Just past the end of a strand in the bovine adenovirus 4 protease sits a threonine where a helix, a loop and a strand of a 79-residue minibinder all meet. From there the binder's third strand runs alongside the target's strand, backbone to backbone, while its first helix lies across the neighboring surface.

The target protease: MSGTSESELKHLLSSLHLTYGFLGTFDCRFPGFLQKNKVQTAIVNTGPREKGGVHWVAMAWDPIYYKMYIFDPLGWKESQLQSLYNYSYQSMLKRSALTESERCITVEKNTQSVQCTCSGACGLFCVFFLYCFYKYRGKAFNNELFQSLNGASPSLTPSDPSSLHKNQDILYDFFICKSSYFRHNKKMLISNTKLGLIKSH

The starting binder: GPEVPADLIEEAYDLIREGRVFPRPAPGGIRYFALESVELTASRDNRYYTLHLRFREIPPEDVEAALEEPIRIRARKEQ

A model of the two together, with the target as the first chain:
Amino acid sequence: MSGTSESELKHLLSSLHLTYGFLGTFDCRFPGFLQKNKVQTAIVNTGPREKGGVHWVAMAWDPIYYKMYIFDPLGWKESQLQSLYNYSYQSMLKRSALTESERCITVEKNTQSVQCTCSGACGLFCVFFLYCFYKYRGKAFNNELFQSLNGASPSLTPSDPSSLHKNQDILYDFFICKSSYFRHNKKMLISNTKLGLIKSH
Amino acid sequence: GPEVPADLIEEAYDLIREGRVFPRPAPGGIRYFALESVELTASRDNRYYTLHLRFREIPPEDVEAALEEPIRIRARKEQ
């Protein structure tokens, strides 16, 4: 369940000055990065648009390092995205690879969760990652800001939820510091993304 | 020394399990591309990986044979 709307995501990116090369928000049918000579970013939902928001992931293309990034705030591997969300990015990867004369692609993807499954914060974590991508080109996962988030093995019932809970505070402090849109809409944006909104049965 | 975790190697296999040959529409008909190589580099802290995928165009008559070829994944840890 995503707690941040497409409109809210676009406003957050605008207030952080992250709109250069931003292709938009997409549903699960995002076609891939088709203009490989340009910086391109996207926030992609794992579900079809007609079913509303399910789970947000961030994607980015860096033409300097010739690299695609896939960031899933919950850290799921592709088979888990398929089983839990009926979502696969394999075709998107292949389309992106086959737009070049060399017929190749380099992908970096996180393997650890930064978000508790009890929260609706996936969209906010995606914007946070895109900030790291734009600021730390070539090192989107390997910089002090992104690495300030605690990582945990992906799980529906994490064994160390307190470390993931601390990440929510780091995330909110980041947005309070950097985004005028977040500050002006803080109560709503936090209320819709807070810990404990999503309960396991 | 540090080894590449088995589940990262498994994820790389998951990404290539479906569709080792990828058809693409083109003006002269369908062009076919076979996955040629897969290289995975796990980060030092195992928090992310880098994956290199390379494809080769094949003639349509080679599609069935390409689907049966083993694909070898090379995996290493970032130095």

All structures and outcomes here are computed, not measured, so real binding may differ. Each variant is made from, and compared with, the working design, meaning the best binder so far.

## Ile30Thr

Is Ile30Thr good or bad for binding? Prediction: probably bad, so isoleucine stays.

Neither side chain makes steady contact with the target from this spot on the binder's second strand. The contacts leave the likely loss unexplained.

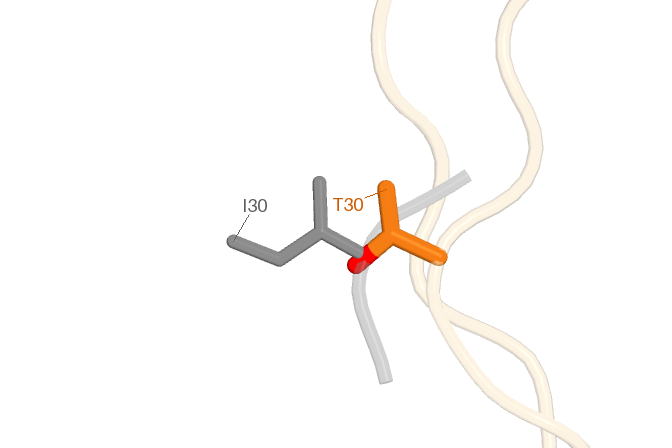
Ile30Thr, with the old side chain gray and the new one orange; target residues, blue in these close-ups, are too distant to appear here. Dashes in these pictures mark polar contacts in a single prediction; the text follows the consensus of the predictions, so the two can differ.

## Leu8Lys

Does Leu8Lys weaken or strengthen binding? Prediction: it weakens it greatly, and leucine stays.

Both residues rest against target Thr111 from the binder's first helix, so no lost contact accounts for the drop. One plausible cause is the cost of putting a charge where a hydrophobic side chain was partly shielded from water.

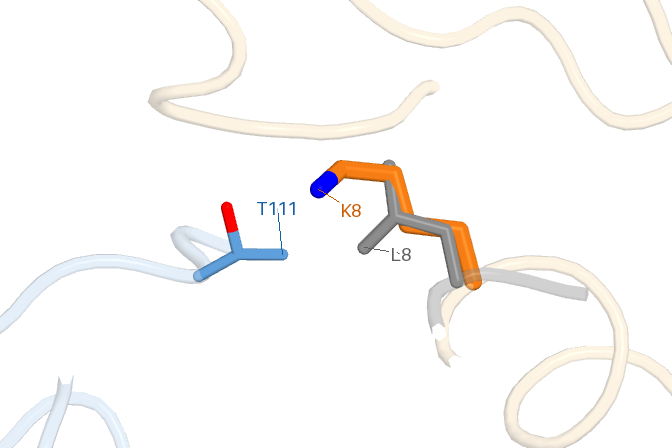
Leu8Lys beside target Thr111.

## Phe55Trp

Does Phe55Trp give the target a stronger partner? Prediction: no, an equivalent one, so phenylalanine stays.

On the binder's third strand, Phe55 touches target Ala97 and Leu98. The larger tryptophan keeps Ala97 and trades Leu98 for target Lys94 and Ile105, apparently an even exchange. The backbone hydrogen bond to target Arg103 survives.

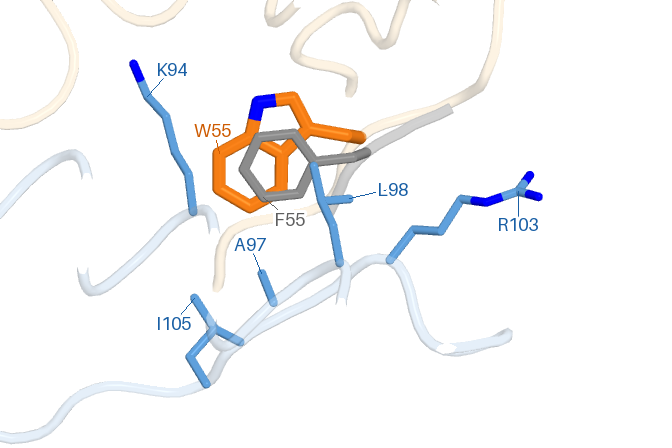
Phe55Trp among target Lys94, Ala97, Leu98, Arg103 and Ile105.

## Phe55Ala

How would Phe55Ala change the interaction? Prediction: it would weaken it, and the mutation is dropped.

Alanine preserves the backbone bond to target Arg103, but its methyl group no longer reaches target Ala97 or Leu98. The missing side-chain packing is the likely cost.

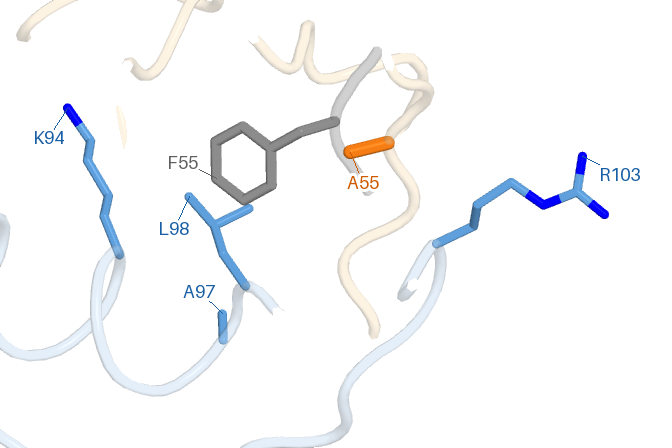
Phe55Ala with target Ala97, Leu98 and Arg103.

## Phe55Lys

Good or bad for binding: Phe55Lys? Prediction: neither, so Phe55 remains.

Lysine gives up target Ala97 and the backbone bond to Arg103, but lies against target Leu98 and hydrogen-bonds to the backbone of Glu100. Together with tryptophan and alanine, this suggests that reach matters more here than an aromatic ring.

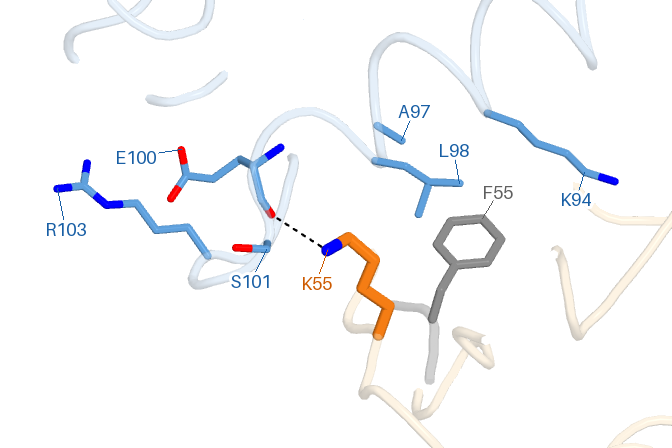
Phe55Lys with target Ala97, Leu98, Glu100 and Arg103.

## Glu11Tyr

Does Glu11Tyr weaken or strengthen binding? Prediction: neither, and glutamate stays.

From the binder's helix, Glu11 touches target Lys77 and forms a salt bridge with Lys109. Tyrosine instead rests on target Glu78 and hydrogen-bonds to it, which may compensate for the lost charge pair.

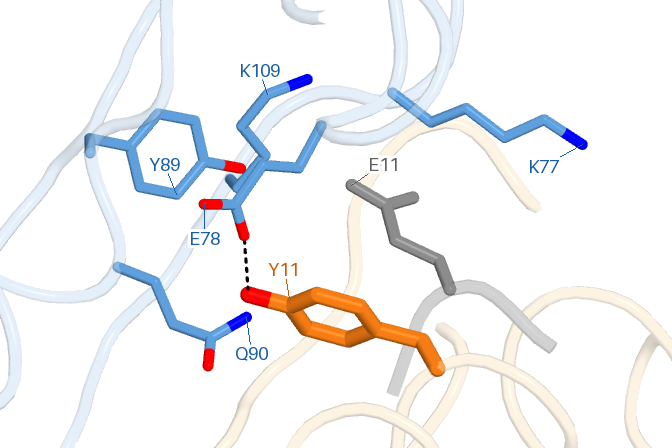
Glu11Tyr near target Lys77, Glu78 and Lys109.

## Phe33Gln

Would Phe33Gln make a stronger partner than the working design? Prediction: no, a comparable one, so it is not kept.

Phe33, on the binder's second strand, lies against target Leu98 and Arg103. Glutamine still touches the leucine and offers the arginine a hydrogen bond, seemingly a fair substitute for the ring.

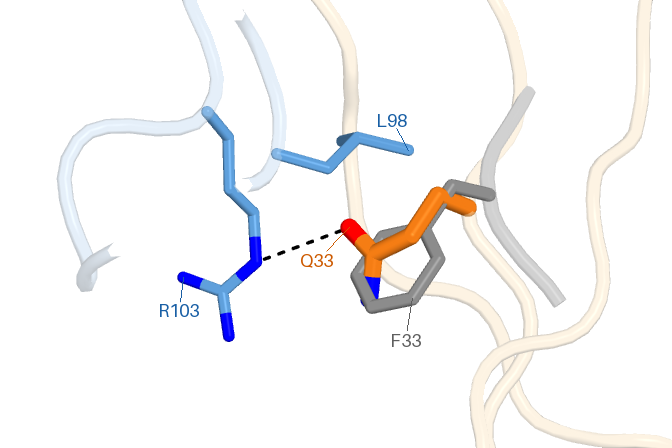
Phe33Gln beside target Leu98 and Arg103.

## Gly19Leu

How would Gly19Leu change the interaction? Prediction: it would strengthen it, and this becomes the working design.

In the loop after the binder's helix, glycine only grazes target Lys94. Leucine settles against both Leu93 and Lys94 on a target helix. Lysine's long carbon stem makes a good hydrophobic neighbor, so added packing may explain the gain in this setting.

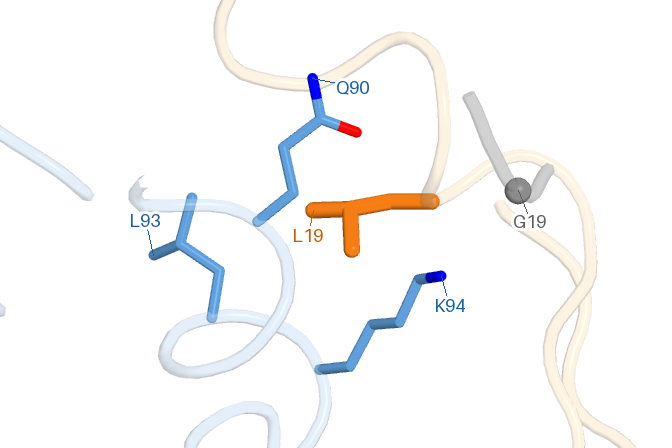
Gly19Leu with target Gln90, Leu93 and Lys94, the old binder overlaid on the new pose.

## Leu8Ile, Glu11Asp, Tyr49Phe and Thr50Ser

Are Leu8Ile, Glu11Asp, Tyr49Phe and Thr50Ser together good or bad for binding? Prediction: good, though only slightly, and all four carry forward.

On the binder's helix, Ile8 still touches target Thr111. Asp11 retains the contact with target Lys77 and the salt bridge to Lys109, and adds a hydrogen bond to the backbone of target Glu78.

On the third strand, Phe49 keeps tyrosine's contacts with target Lys109 and Thr111, and Ser50 keeps threonine's hydrogen bond to target Glu108. Each swap preserves the basic chemistry, and none can be credited alone.

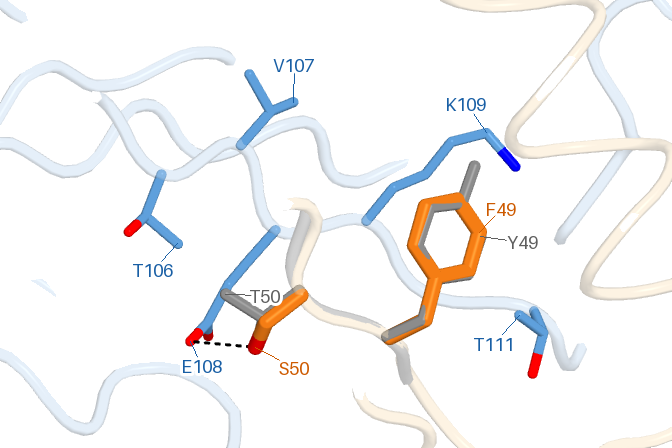
Tyr49Phe and Thr50Ser with target Glu108, Lys109 and Thr111.

## Asp14Tyr

Does Asp14Tyr weaken or strengthen binding? Prediction: it holds steady, so aspartate stays.

Asp14, on the binder's helix, touches target Glu78 and makes a backbone hydrogen bond to Gln90. Tyrosine loses that bond but spreads across target Glu78 and Ser79. Salt bridges also appear elsewhere on the helix, a reminder that new contacts need not improve a prediction.

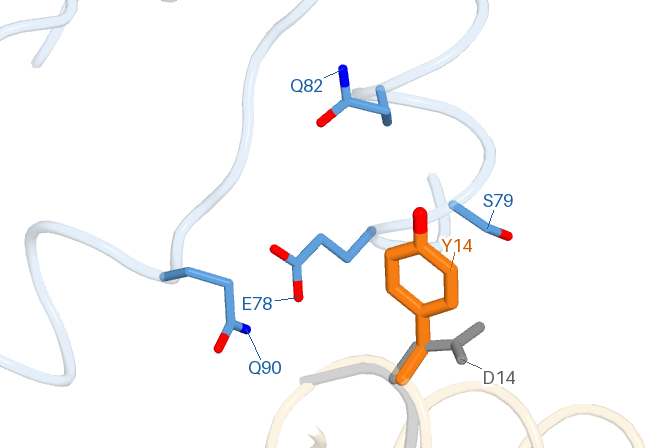
Asp14Tyr near target Glu78, Ser79 and Gln90.

## Arg24Asn

Does Arg24Asn give the target a stronger partner? Prediction: no, an equivalent one, and arginine remains.

From the binder's first strand, Arg24 hydrogen-bonds to target Thr99 and the backbone of Lys94 and Ser96, and forms a salt bridge with target Glu100. Asparagine manages only a hydrogen bond to that glutamate. Perhaps the arginine's network is worth little because water competes for the same polar groups.

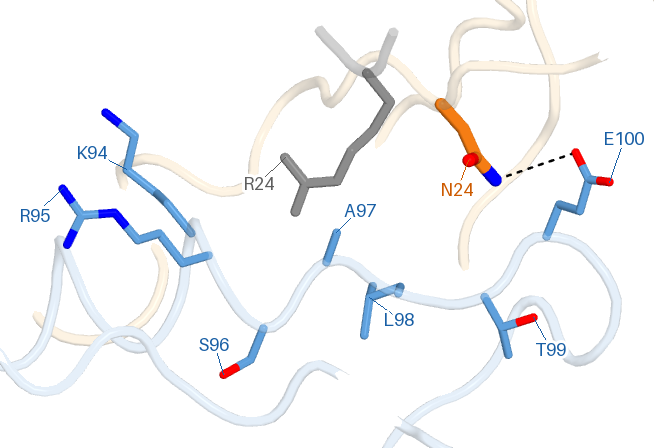
Arg24Asn with target Lys94, Ser96, Thr99 and Glu100.

## Leu53Val

How would Leu53Val change the interaction? Prediction: it likely wouldn't, so leucine stays.

This third-strand position pairs with target Ile105 through its backbone. Valine, which is comfortable in strands, makes the same hydrogen bond, probably all that is needed here.

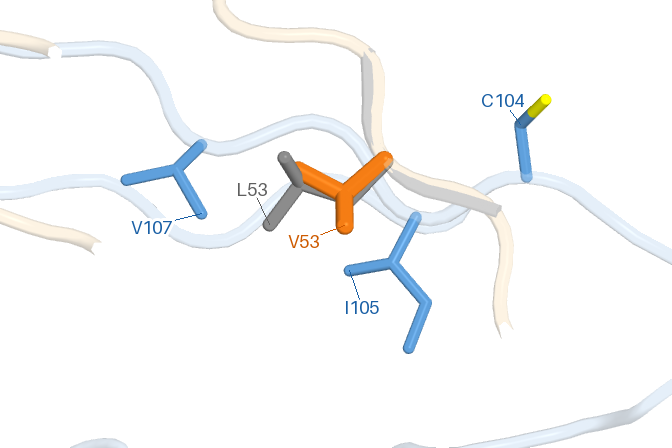
Leu53Val opposite target Cys104, Ile105 and Val107.

## Leu19Gly

Good or bad for binding: Leu19Gly? Prediction: neither, and Leu19 is retained.

Restoring glycine removes this loop residue's packing against target Leu93 and Lys94, yet the earlier predicted gain is not reversed. The contacts don't explain why. Four other positions have changed since then, so leucine's value may depend on its surroundings.

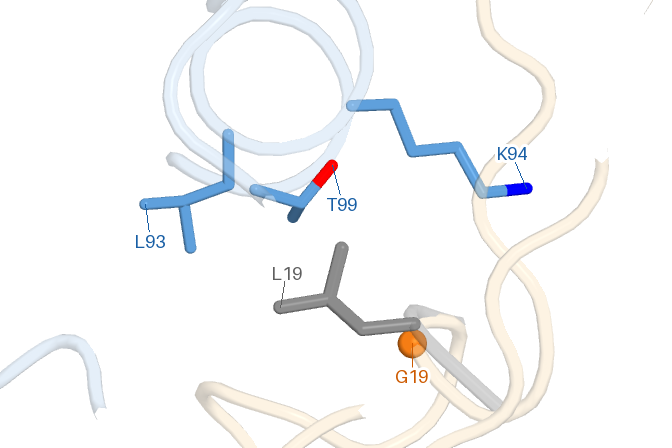
Leu19Gly near target Leu93, Lys94 and Thr99.

## Phe22Val

Does Phe22Val weaken or strengthen binding? Prediction: it strengthens it, and valine joins the working design.

Phe22, on the binder's first strand, presses against target Thr99 and Glu100. Valine touches only the threonine, while binder Glu18 gains a backbone hydrogen bond to target Lys94 and binder Arg24 meets target Ala97. A compact, strand-favoring residue may let its neighbors sit better beside this largely polar loop.

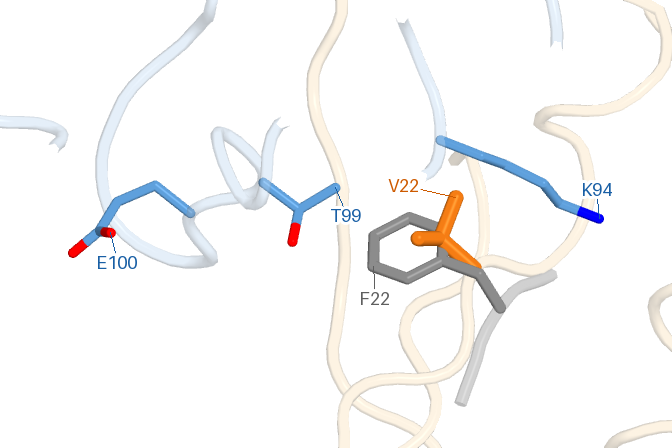
Phe22Val with target Lys94, Thr99 and Glu100.

## Tyr48Trp

Would Tyr48Trp make a stronger partner for the target? Prediction: no, about an equal one, so tyrosine stays.

At the start of the binder's third strand, either ring covers target Glu108, Phe141 and Asn142. The extra bulk finds no new partner, which may be why it adds nothing.

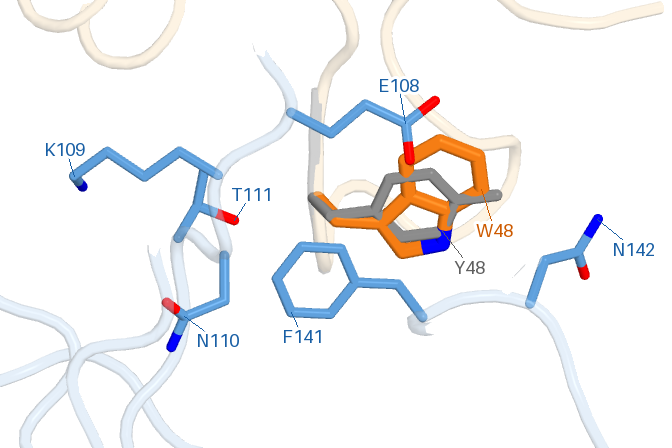
Tyr48Trp against target Glu108, Phe141 and Asn142.

## Tyr48Gln

How would Tyr48Gln change the interaction? Prediction: it likely wouldn't, and Tyr48 stays again.

Glutamine lets go of target Glu108 and Asn142 but still touches Phe141. Tyrosine and tryptophan share that contact, so it may be enough, and a ring appears optional.

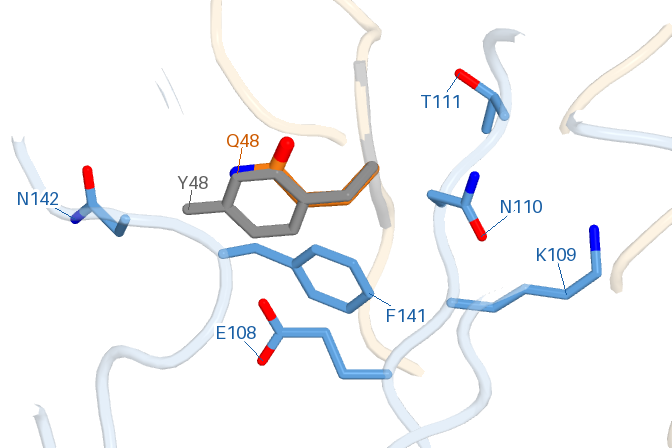
Tyr48Gln with target Glu108, Phe141 and Asn142.

## Ser50Lys

Is Ser50Lys good or bad for binding? Prediction: neither, so serine remains.

On the binder's third strand, serine hydrogen-bonds to target Glu108. Lysine touches that glutamate without forming a salt bridge and brings its charge near target Lys67. Attraction to one neighbor may be offset by repulsion from the other.

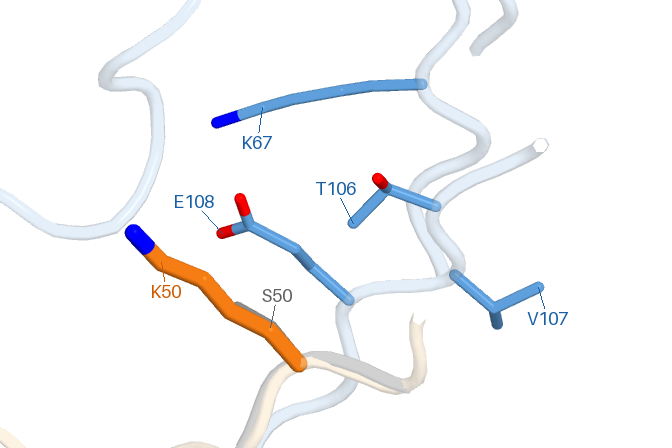
Ser50Lys near target Lys67 and Glu108.

## Glu18Gly

Does Glu18Gly weaken or strengthen binding? Prediction: neither, and glutamate is kept.

In the binder's loop, Glu18 leans on target Gln90 and hydrogen-bonds through its backbone to target Lys94. Glycine loses the packing, but its backbone bonds to both residues. The main chain seems to do the useful work.

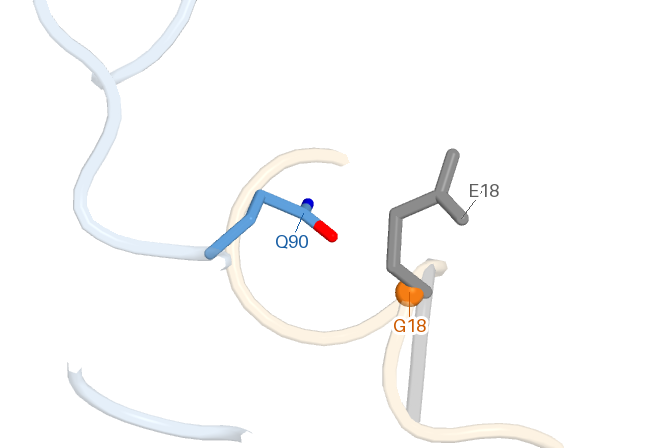
Glu18Gly beside target Gln90.

## Glu18Leu, Leu19Glu, Val22Thr and Tyr48Gln

Do Glu18Leu, Leu19Glu, Val22Thr and Tyr48Gln together give the target a stronger partner? Prediction: no, a weaker one, and none is kept.

In the binder's loop, Leu18 touches target Gln90, Leu93 and Lys94 but loses the backbone bond to that lysine. Binder Glu19 gives up target Leu93 and gains a salt bridge to Lys94. On the strands, Thr22 still meets target Thr99, while Gln48 leaves target Glu108, touches Phe141 and hydrogen-bonds to Asn142.

Elsewhere, binder Leu15 parts from target Leu93, and binder Ser50 from target Glu108. Tyr48Gln alone is predicted to be neutral, which points to the other mutations or to the combination, without singling out any one.

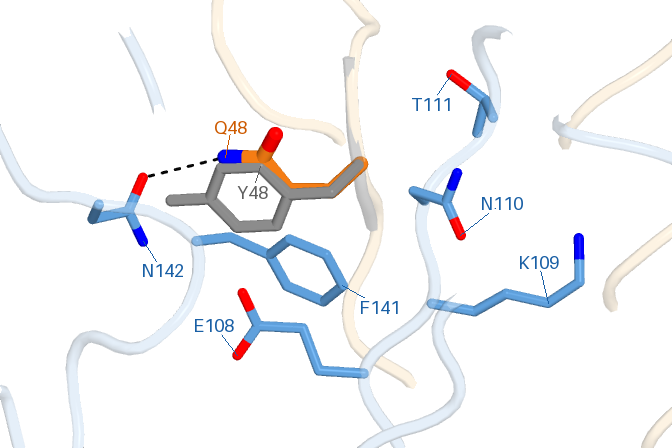
Tyr48Gln in the combined variant, with target Glu108, Phe141 and Asn142.

## What this target wants

The best design overall is the one formed by adding Phe22Val, which also carries Leu8Ile, Glu11Asp, Gly19Leu, Tyr49Phe and Thr50Ser. It is predicted to bind far better than the start, and its interface is modelled with confidence.

Its sequence: GPEVPADIIEDAYDLIRELRVVPRPAPGGIRYFALESVELTASRDNRYFSLHLRFREIPPEDVEAALEEPIRIRARKEQ

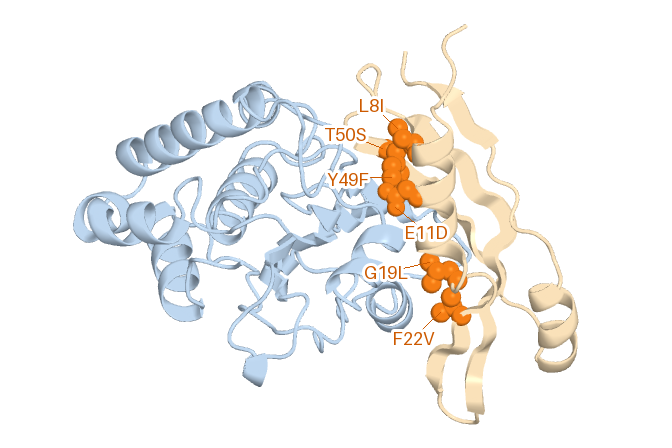
The final complex, with the target pale blue, the binder pale orange and side chains that differ from the start as orange spheres.

The predictions favor a binder that pairs with the target's strand. Binder Arg47, Phe49, Leu51 and Leu53 bond backbone to backbone with target Thr111, Lys109, Val107 and Ile105, respectively. Along this edge, a small hydroxyl side chain at binder position 50 suits target Glu108, though lysine is tolerated. Position 48 accepts tyrosine, tryptophan or glutamine against target Phe141, and position 55 appears to need a side chain long enough to reach the target's loop around residues 97 to 100.

On the binder's helix, the predictions favor leucine or isoleucine at position 8, against target Thr111. An acid at position 11 pairs with target Lys109, although tyrosine does about as well. Beyond the helix, valine is preferred to phenylalanine at position 22, and leucine at 19 covers target Leu93 and Lys94, with a benefit that seems to depend on context.

The changes to avoid, as predicted, are lysine at binder position 8 above all, alanine at 55, the combined Glu18Leu, Leu19Glu, Val22Thr and Tyr48Gln, and probably threonine at 30. Bulkier aromatic residues at positions 11, 14, 48 and 55 bring no expected gain.